A tyrosine on a helix, with a proline and a valine nearby, marks this site on uroporphyrinogen-III synthase from a Bdellovibrionales bacterium. The site also takes in several arginines and glycine-containing loops.

Target sequence: MSEPLNILVTGDETLRSRLPSRAGEHALEWTILPVLEFERLPVPESIFDSLSGYDWLIFTSPRAVQFWTEALLEAGTEVGPETRIACMGPRTAEVASNDGYTPDLVPEKPGTEGFIEAFGALDLEEKKILIPQAEKGRGEIESPLRAAGAVVTTVPLYRTRPRKPIPWVARTPLDSMDLLIFTSPSSVRAVVSQFEVDRGRPVACLGDYTAVALRAEGFKEPHCLRGAKFESIKDWIGERSC

The starting minibinder, 64 residues long: MFIYDRNWSREERLSFARTAKDKGELDDFLIYLEENGDDGDDTQAAMDEFFDGFTEEELEELFA

Co-folded model of the target and the binder:
Amino acid sequence: MSEPLNILVTGDETLRSRLPSRAGEHALEWTILPVLEFERLPVPESIFDSLSGYDWLIFTSPRAVQFWTEALLEAGTEVGPETRIACMGPRTAEVASNDGYTPDLVPEKPGTEGFIEAFGALDLEEKKILIPQAEKGRGEIESPLRAAGAVVTTVPLYRTRPRKPIPWVARTPLDSMDLLIFTSPSSVRAVVSQFEVDRGRPVACLGDYTAVALRAEGFKEPHCLRGAKFESIKDWIGERSC
Amino acid sequence: MFIYDRNWSREERLSFARTAKDKGELDDFLIYLEENGDDGDDTQAAMDEFFDGFTEEELEELFA
């Protein structure tokens, strides 16, 4: 039986469900390094007082569902039984279902384009829509919804910030990790600004922009995981030849 | 705070990113793009849209 590989990945604990426990003959032991923090923002009482008046509640991300559910729990209230639930895609719908919502609309194509297609089949004239989201959301669905006649209210739930300092959370020292996986350009910059990382060590990434960020920091030949899937670590294992 | 026009040209997006870098706001902008991917995924969607047409050299300059 091959020795386990110790792998560090940037992200938060919601990532855990995407991390395989094995690649080929190797068990994988994961450390998730929390490079971001999410500051909860106060939700105005007027939102909670008017919950029963909304026709639609739209979730644009899994994190929005989580923060909204926490805010409801804290306020001791719940969404009205007549309010329908829309989710931007299947990941958001899964989290919403786990939190006890029943998604009424989930577009076939996730994202803004698929969402607008799905809602284009509905009569939105004078419908009241609530969108709990990040403080700095993209704002892409509000205008089309309003153009269709809806009364749209957005609620900023949280603000995303770089975590400073990033706490070291593993028993395995950074220098002893077999692979460091970076999930975004900002995670590269966050880690290298706060930790001493040998630029010769094995690193991997989920996408081309993160690979560029790694090269910009002096890492040589970052391994891009095929399909942005952690299961593709087996490709990196094969390239080691050892 | 990070409102950009989706109809901006490549040159306008590059100028915006360089300005954000000069102001020390690039990391906050990158986080904004990364957190606003489709379906809340850690996806490339918002980055693909914003960085479309940027050369690797330009990206390396920004990310350095």

Every structure and binding verdict here is computed, and none is measured. Each variant makes one substitution in the incumbent, the best binder so far.

Q: Is predicted binding enhanced by A64S?

A: No, essentially unaltered. The binder's terminal alanine hydrogen-bonds through its backbone to target Arg189, while serine only grazes Arg189 and Ala216. That bond appears dispensable, and the starting design remains the incumbent.

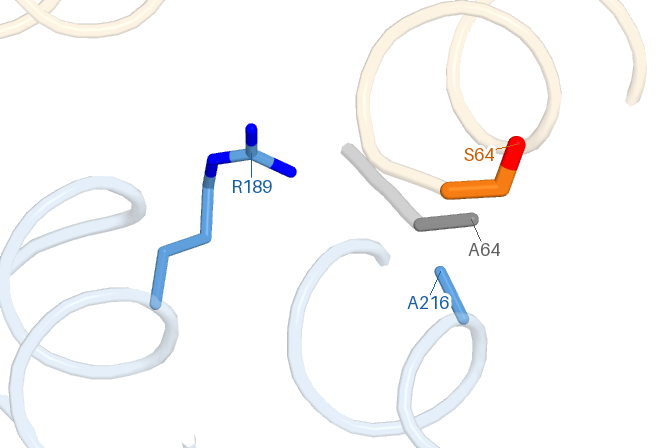
A64S near Arg189 and Ala216, with the old side chain gray, the new one orange and target residues blue. Dashes in these pictures mark polar contacts in a single prediction; some don't hold up in repeat predictions, and the text doesn't count them.

Q: Suppose someone swapped in F63I. Would that be a predicted upgrade?

A: No, a large downgrade. Phe63, on the binder's fourth helix, lies against target Pro185, Val212 and Ala213, and its backbone bonds to Arg189. With isoleucine, no reliable binding arrangement emerges. A branched side chain may fit poorly where a flat ring sat.

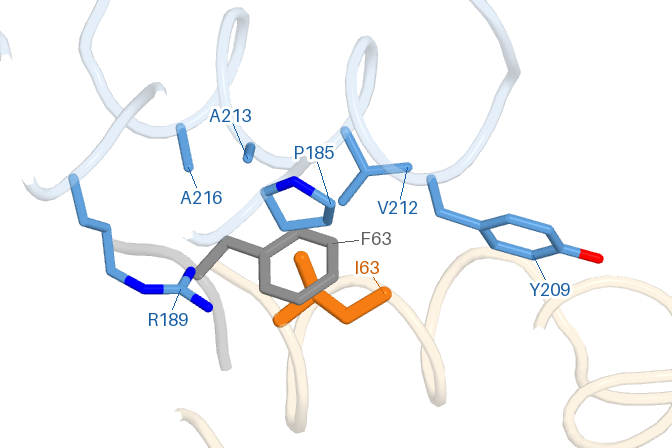
F63I with target Pro185, Arg189, Val212 and Ala213.

Q: Which is predicted to bind more tightly, D48E or the incumbent?

A: Neither; they look equivalent. On the binder's third helix, aspartate hydrogen-bonds to target Tyr209, whereas the longer glutamate simply rests against it. That bond seems unnecessary, and Asp48 stays.

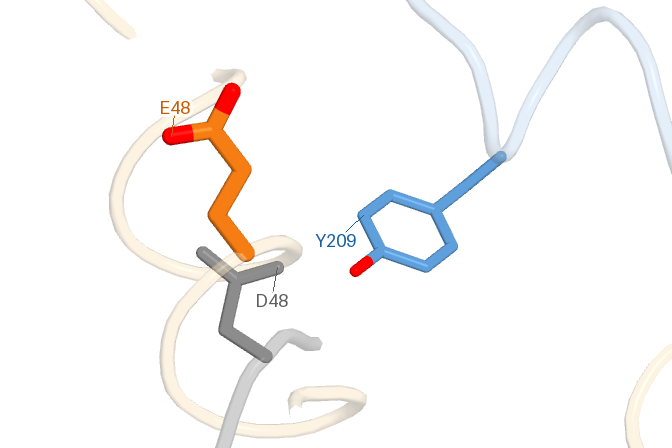
D48E beside target Tyr209.

Q: Does F63A enhance modelled binding?

A: No, it diminishes it. Alanine gives up the ring's contacts and only brushes target Tyr209 and Val212. A methyl group is probably too small to cover this nonpolar patch.

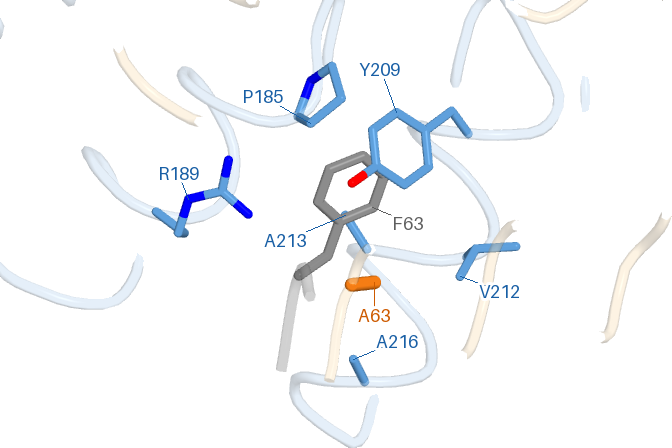
F63A with target Pro185, Tyr209, Val212 and Ala213.

Q: Would L59F be an upgrade for predicted binding?

A: No, a steep downgrade. Leucine on the fourth helix touches target Tyr209; phenylalanine reaches Val212 as well, but binder Glu56 loses its hold on that valine. The ring may crowd its neighbors, though the contacts hardly explain so large a drop.

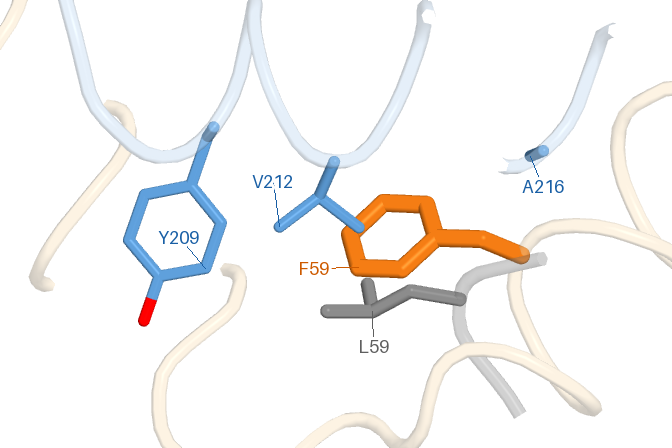
L59F near target Tyr209 and Val212.

Q: Between D48W and the incumbent, which has the tighter computed binding?

A: The incumbent. Tryptophan forfeits the hydrogen bond to target Tyr209 and scarcely meets its ring. Since glutamate loses that bond harmlessly, the likelier cause is the added bulk or the missing charge.

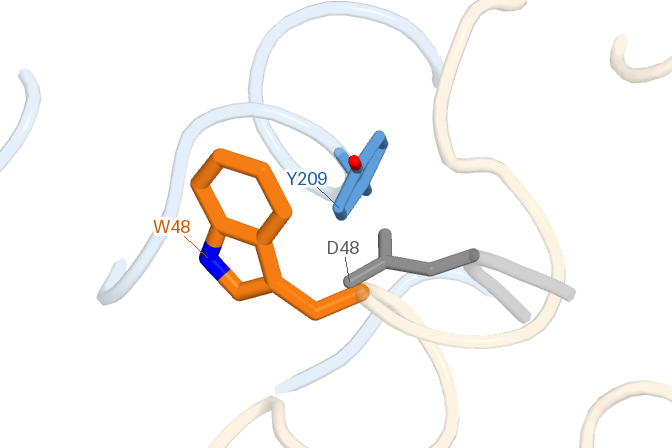
D48W beside target Tyr209.

Q: Is binding expected to improve with I31Q?

A: No, it is essentially unchanged. Isoleucine on the binder's second helix sits against target Leu36, Thr160 and Pro162. Glutamine keeps the leucine and proline contacts, suggesting that this spot tolerates a polar tip. Ile31 stays.

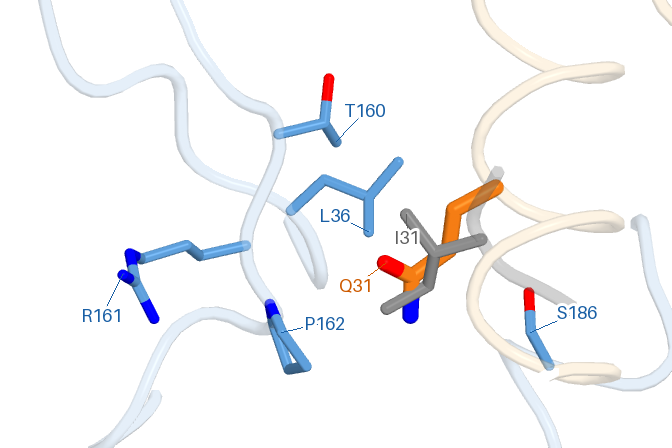
I31Q with target Leu36, Thr160 and Pro162.

Q: Suppose D39Y is swapped in. Is that a predicted upgrade?

A: Yes, an upgrade, and D39Y becomes the incumbent. In the loop after the binder's second helix, aspartate hydrogen-bonds to the backbone of target Gly89, Arg91 and Thr92. Tyrosine instead nestles against Thr60, Met88, Arg138 and Glu140, bonding to the backbone of Glu140 and Ile141.

Meanwhile, binder Asp41 trades its salt bridge with target Arg91 for backbone bonds to Arg91 and Thr92. The gain plausibly comes from covering new surface while another carboxylate fills the vacated place.

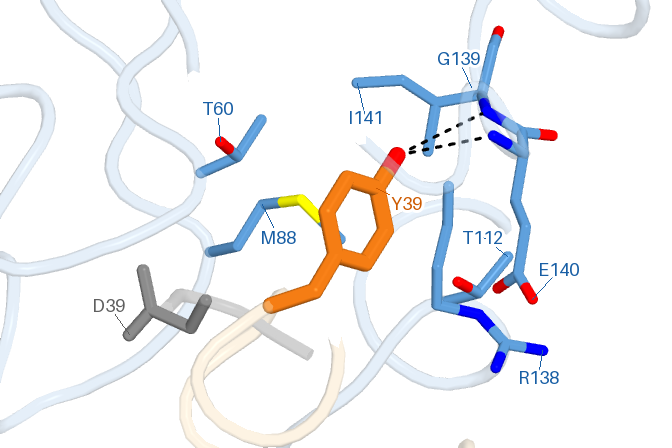
D39Y with target Thr60, Met88, Arg138, Glu140 and Ile141, the old binder laid onto the new pose.

Q: Compare R6F with the incumbent: which is modelled to bind more tightly?

A: The incumbent. Arginine, in an early binder loop, forms a salt bridge with target Glu140, despite lying near the like-charged Arg138. Phenylalanine touches Thr112, Ile116 and Pro144 instead, and binder Tyr39 also loses Glu140. The new nonpolar contacts apparently cannot repay those losses.

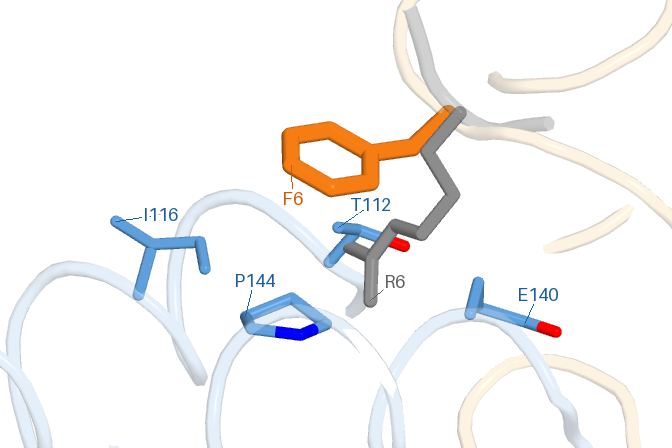
R6F with target Thr112, Ile116, Glu140 and Pro144, the old binder laid onto the new pose.

Q: Is predicted binding enhanced by F51L?

A: No, greatly diminished. Both side chains touch target Tyr209 from the third helix, but with leucine the binder shifts, and its Ile31 and Glu34 lose contacts with target Pro162 and Ser186, respectively. The ring may help hold the binder in register.

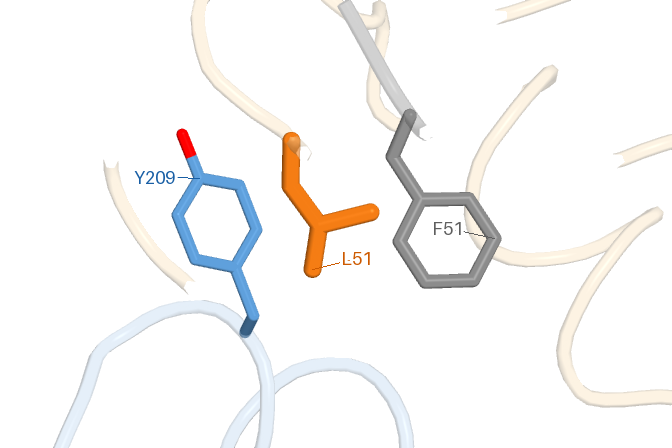
F51L beside target Tyr209.

Q: Would A64V count as a computed upgrade?

A: No, a downgrade. Valine keeps the backbone bond to target Arg189 and adds contact with Ala216, yet farther away binder Tyr39 loses contact with target Arg138. The local contacts do not explain the decline.

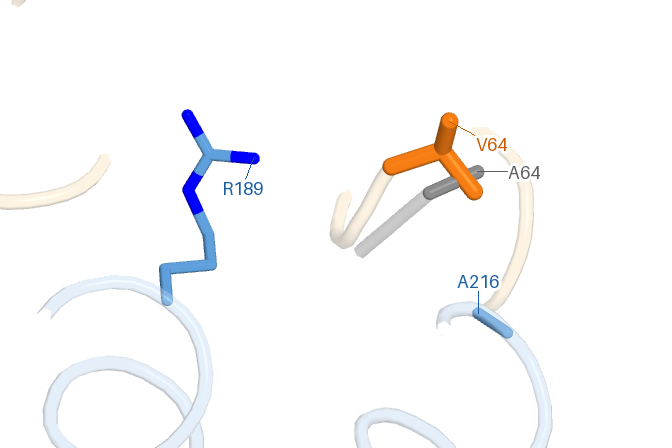
A64V near target Arg189 and Ala216.

Q: Which is expected to bind more tightly, F63W or the incumbent?

A: The incumbent. Tryptophan retains phenylalanine's contacts and adds a hydrogen bond to the backbone of target Tyr209, but binder Glu34 loses some of its grip on target Ser186. Taken with isoleucine and alanine, this suggests a patch suited to phenylalanine's particular size and shape.

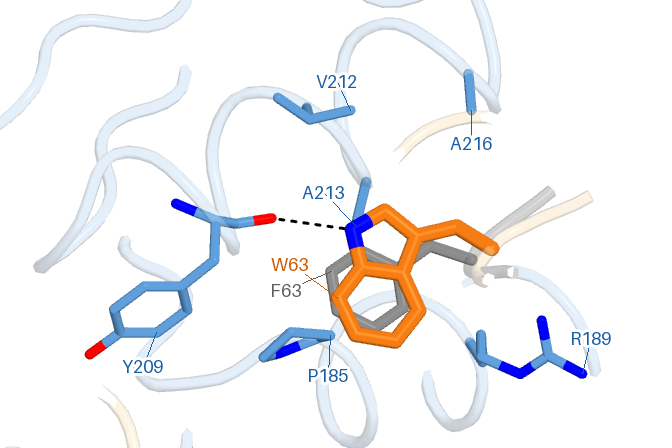
F63W with target Pro185, Tyr209, Val212 and Ala213.

Q: Does Y39R enhance predicted binding?

A: No, it diminishes it. Of tyrosine's partners on the target, arginine keeps only Met88, and binder Asp41 loses its bonds to target Thr92. A flexible positive side chain probably suits the neighborhood of target Arg138 less well than a neutral ring.

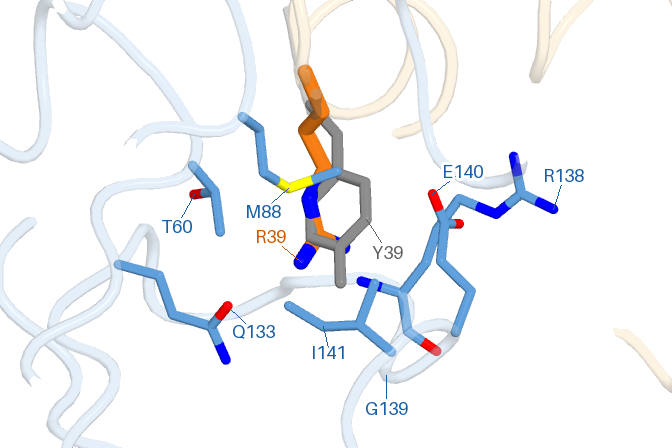
Y39R with target Thr60, Met88, Arg138 and Glu140.

Q: Suppose M47A is swapped in. Is that a modelled upgrade?

A: No, a severe downgrade. Methionine on the third helix spans target Pro185 and Tyr209, while alanine reaches only the tyrosine. The binder shifts, and its Arg6 loses the salt bridge to target Glu140. The long nonpolar side chain likely fills space needed to seat the binder.

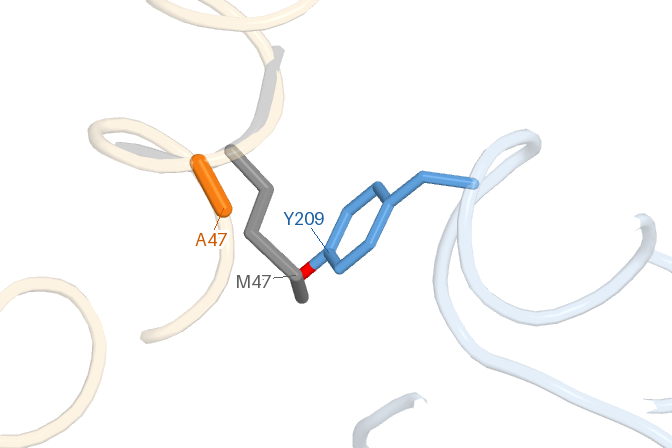
M47A beside target Tyr209, the old binder laid onto the new pose.

Q: Compare G40D with the incumbent: which is predicted to bind more tightly?

A: The G40D variant, which becomes the incumbent and retains Tyr39. This loop glycine makes backbone hydrogen bonds with target Thr60 and Gly111. Aspartate lies against Gly89 and Arg91, bonding to the backbone of Arg91 and Thr92 and to the threonine's hydroxyl.

These target residues sit at the start of a helix, where free backbone NH groups welcome a negative charge. That fit seems to outweigh binder Tyr39's lost contacts with target Thr60, Met88 and the Glu140 backbone.

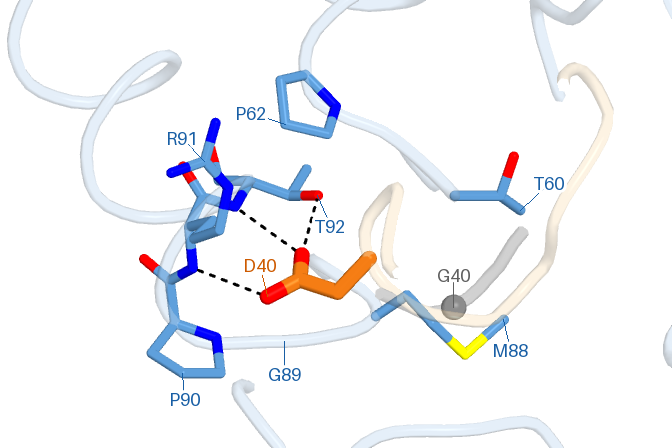
G40D with target Thr60, Gly89, Arg91 and Thr92.

Q: Is computed binding enhanced by E34R?

A: No, sharply diminished. From the second helix, glutamate hydrogen-bonds to target Ser184 and Ser186, including the latter's backbone. Arginine only skims Thr183 and Ser184. This spot, also at the start of a helix, appears to want a hydrogen-bond acceptor, and arginine is a donor.

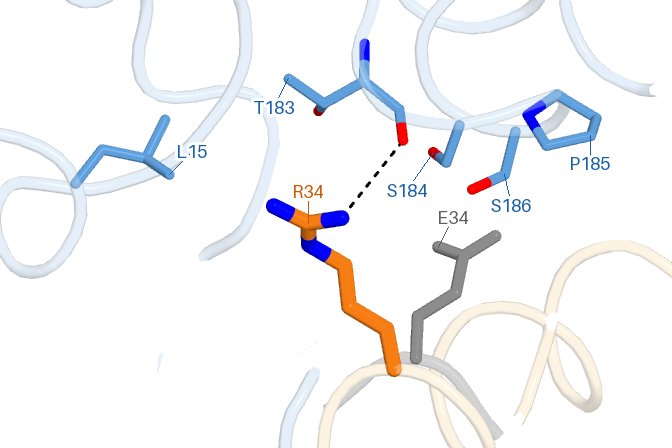
E34R with target Thr183, Ser184 and Ser186.

Q: Would E60I be a predicted upgrade?

A: No, more of a wash. On the fourth helix, glutamate touches target Val212, while isoleucine touches Ala216. One small contact replaces another, and Glu60 stays.

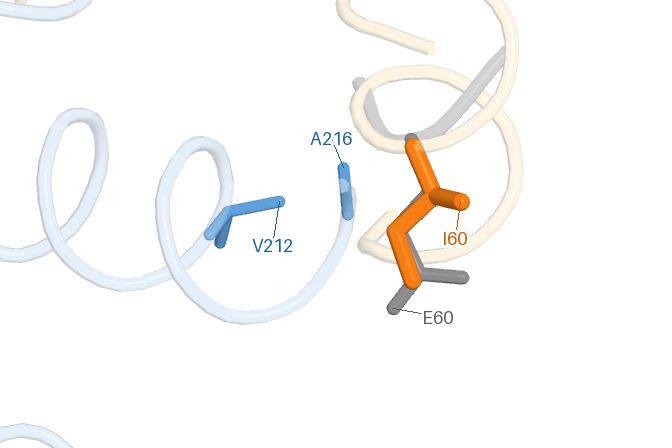
E60I near target Val212 and Ala216.

The best design overall is D39Y/G40D, which has a confidently modelled interface and is predicted to bind better than the start.

Its sequence: MFIYDRNWSREERLSFARTAKDKGELDDFLIYLEENGDYDDDTQAAMDEFFDGFTEEELEELFA

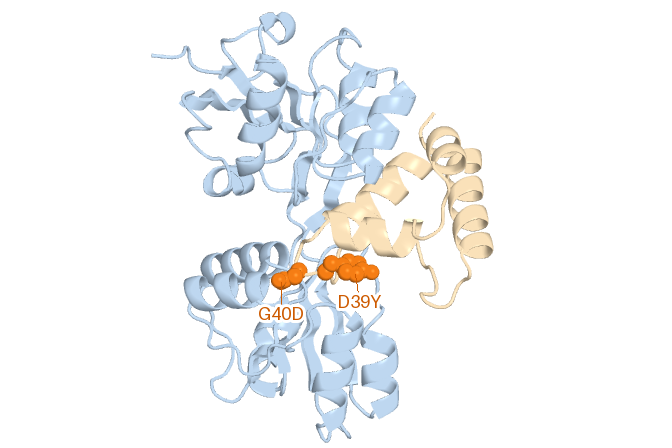
The final complex, with the target pale blue, the binder pale orange and the D39Y/G40D side chains as orange spheres.

The predictions favor a closely fitted nonpolar cluster against target Pro185, Tyr209, Val212 and Ala213, supplied by binder Met47, Phe51, Leu59 and Phe63. They also favor carboxylates at the starts of two target helices: binder Glu34 at Ser184 and Ser186, and binder Asp40 at Arg91 and Thr92. Between the binder's loops and the target, the preferred pairings are Tyr39, which ends up touching and hydrogen-bonding to target Arg138, and Arg6, which forms a salt bridge with target Glu140.

Binder positions 31, 48, 60 and 64 each tolerate a substitution without predicted gain, although tryptophan at 48 and valine at 64 fare worse. The changes to avoid are shrinking, enlarging or reshaping the nonpolar cluster, placing arginine at 34 or 39, and trading Arg6 for a nonpolar ring.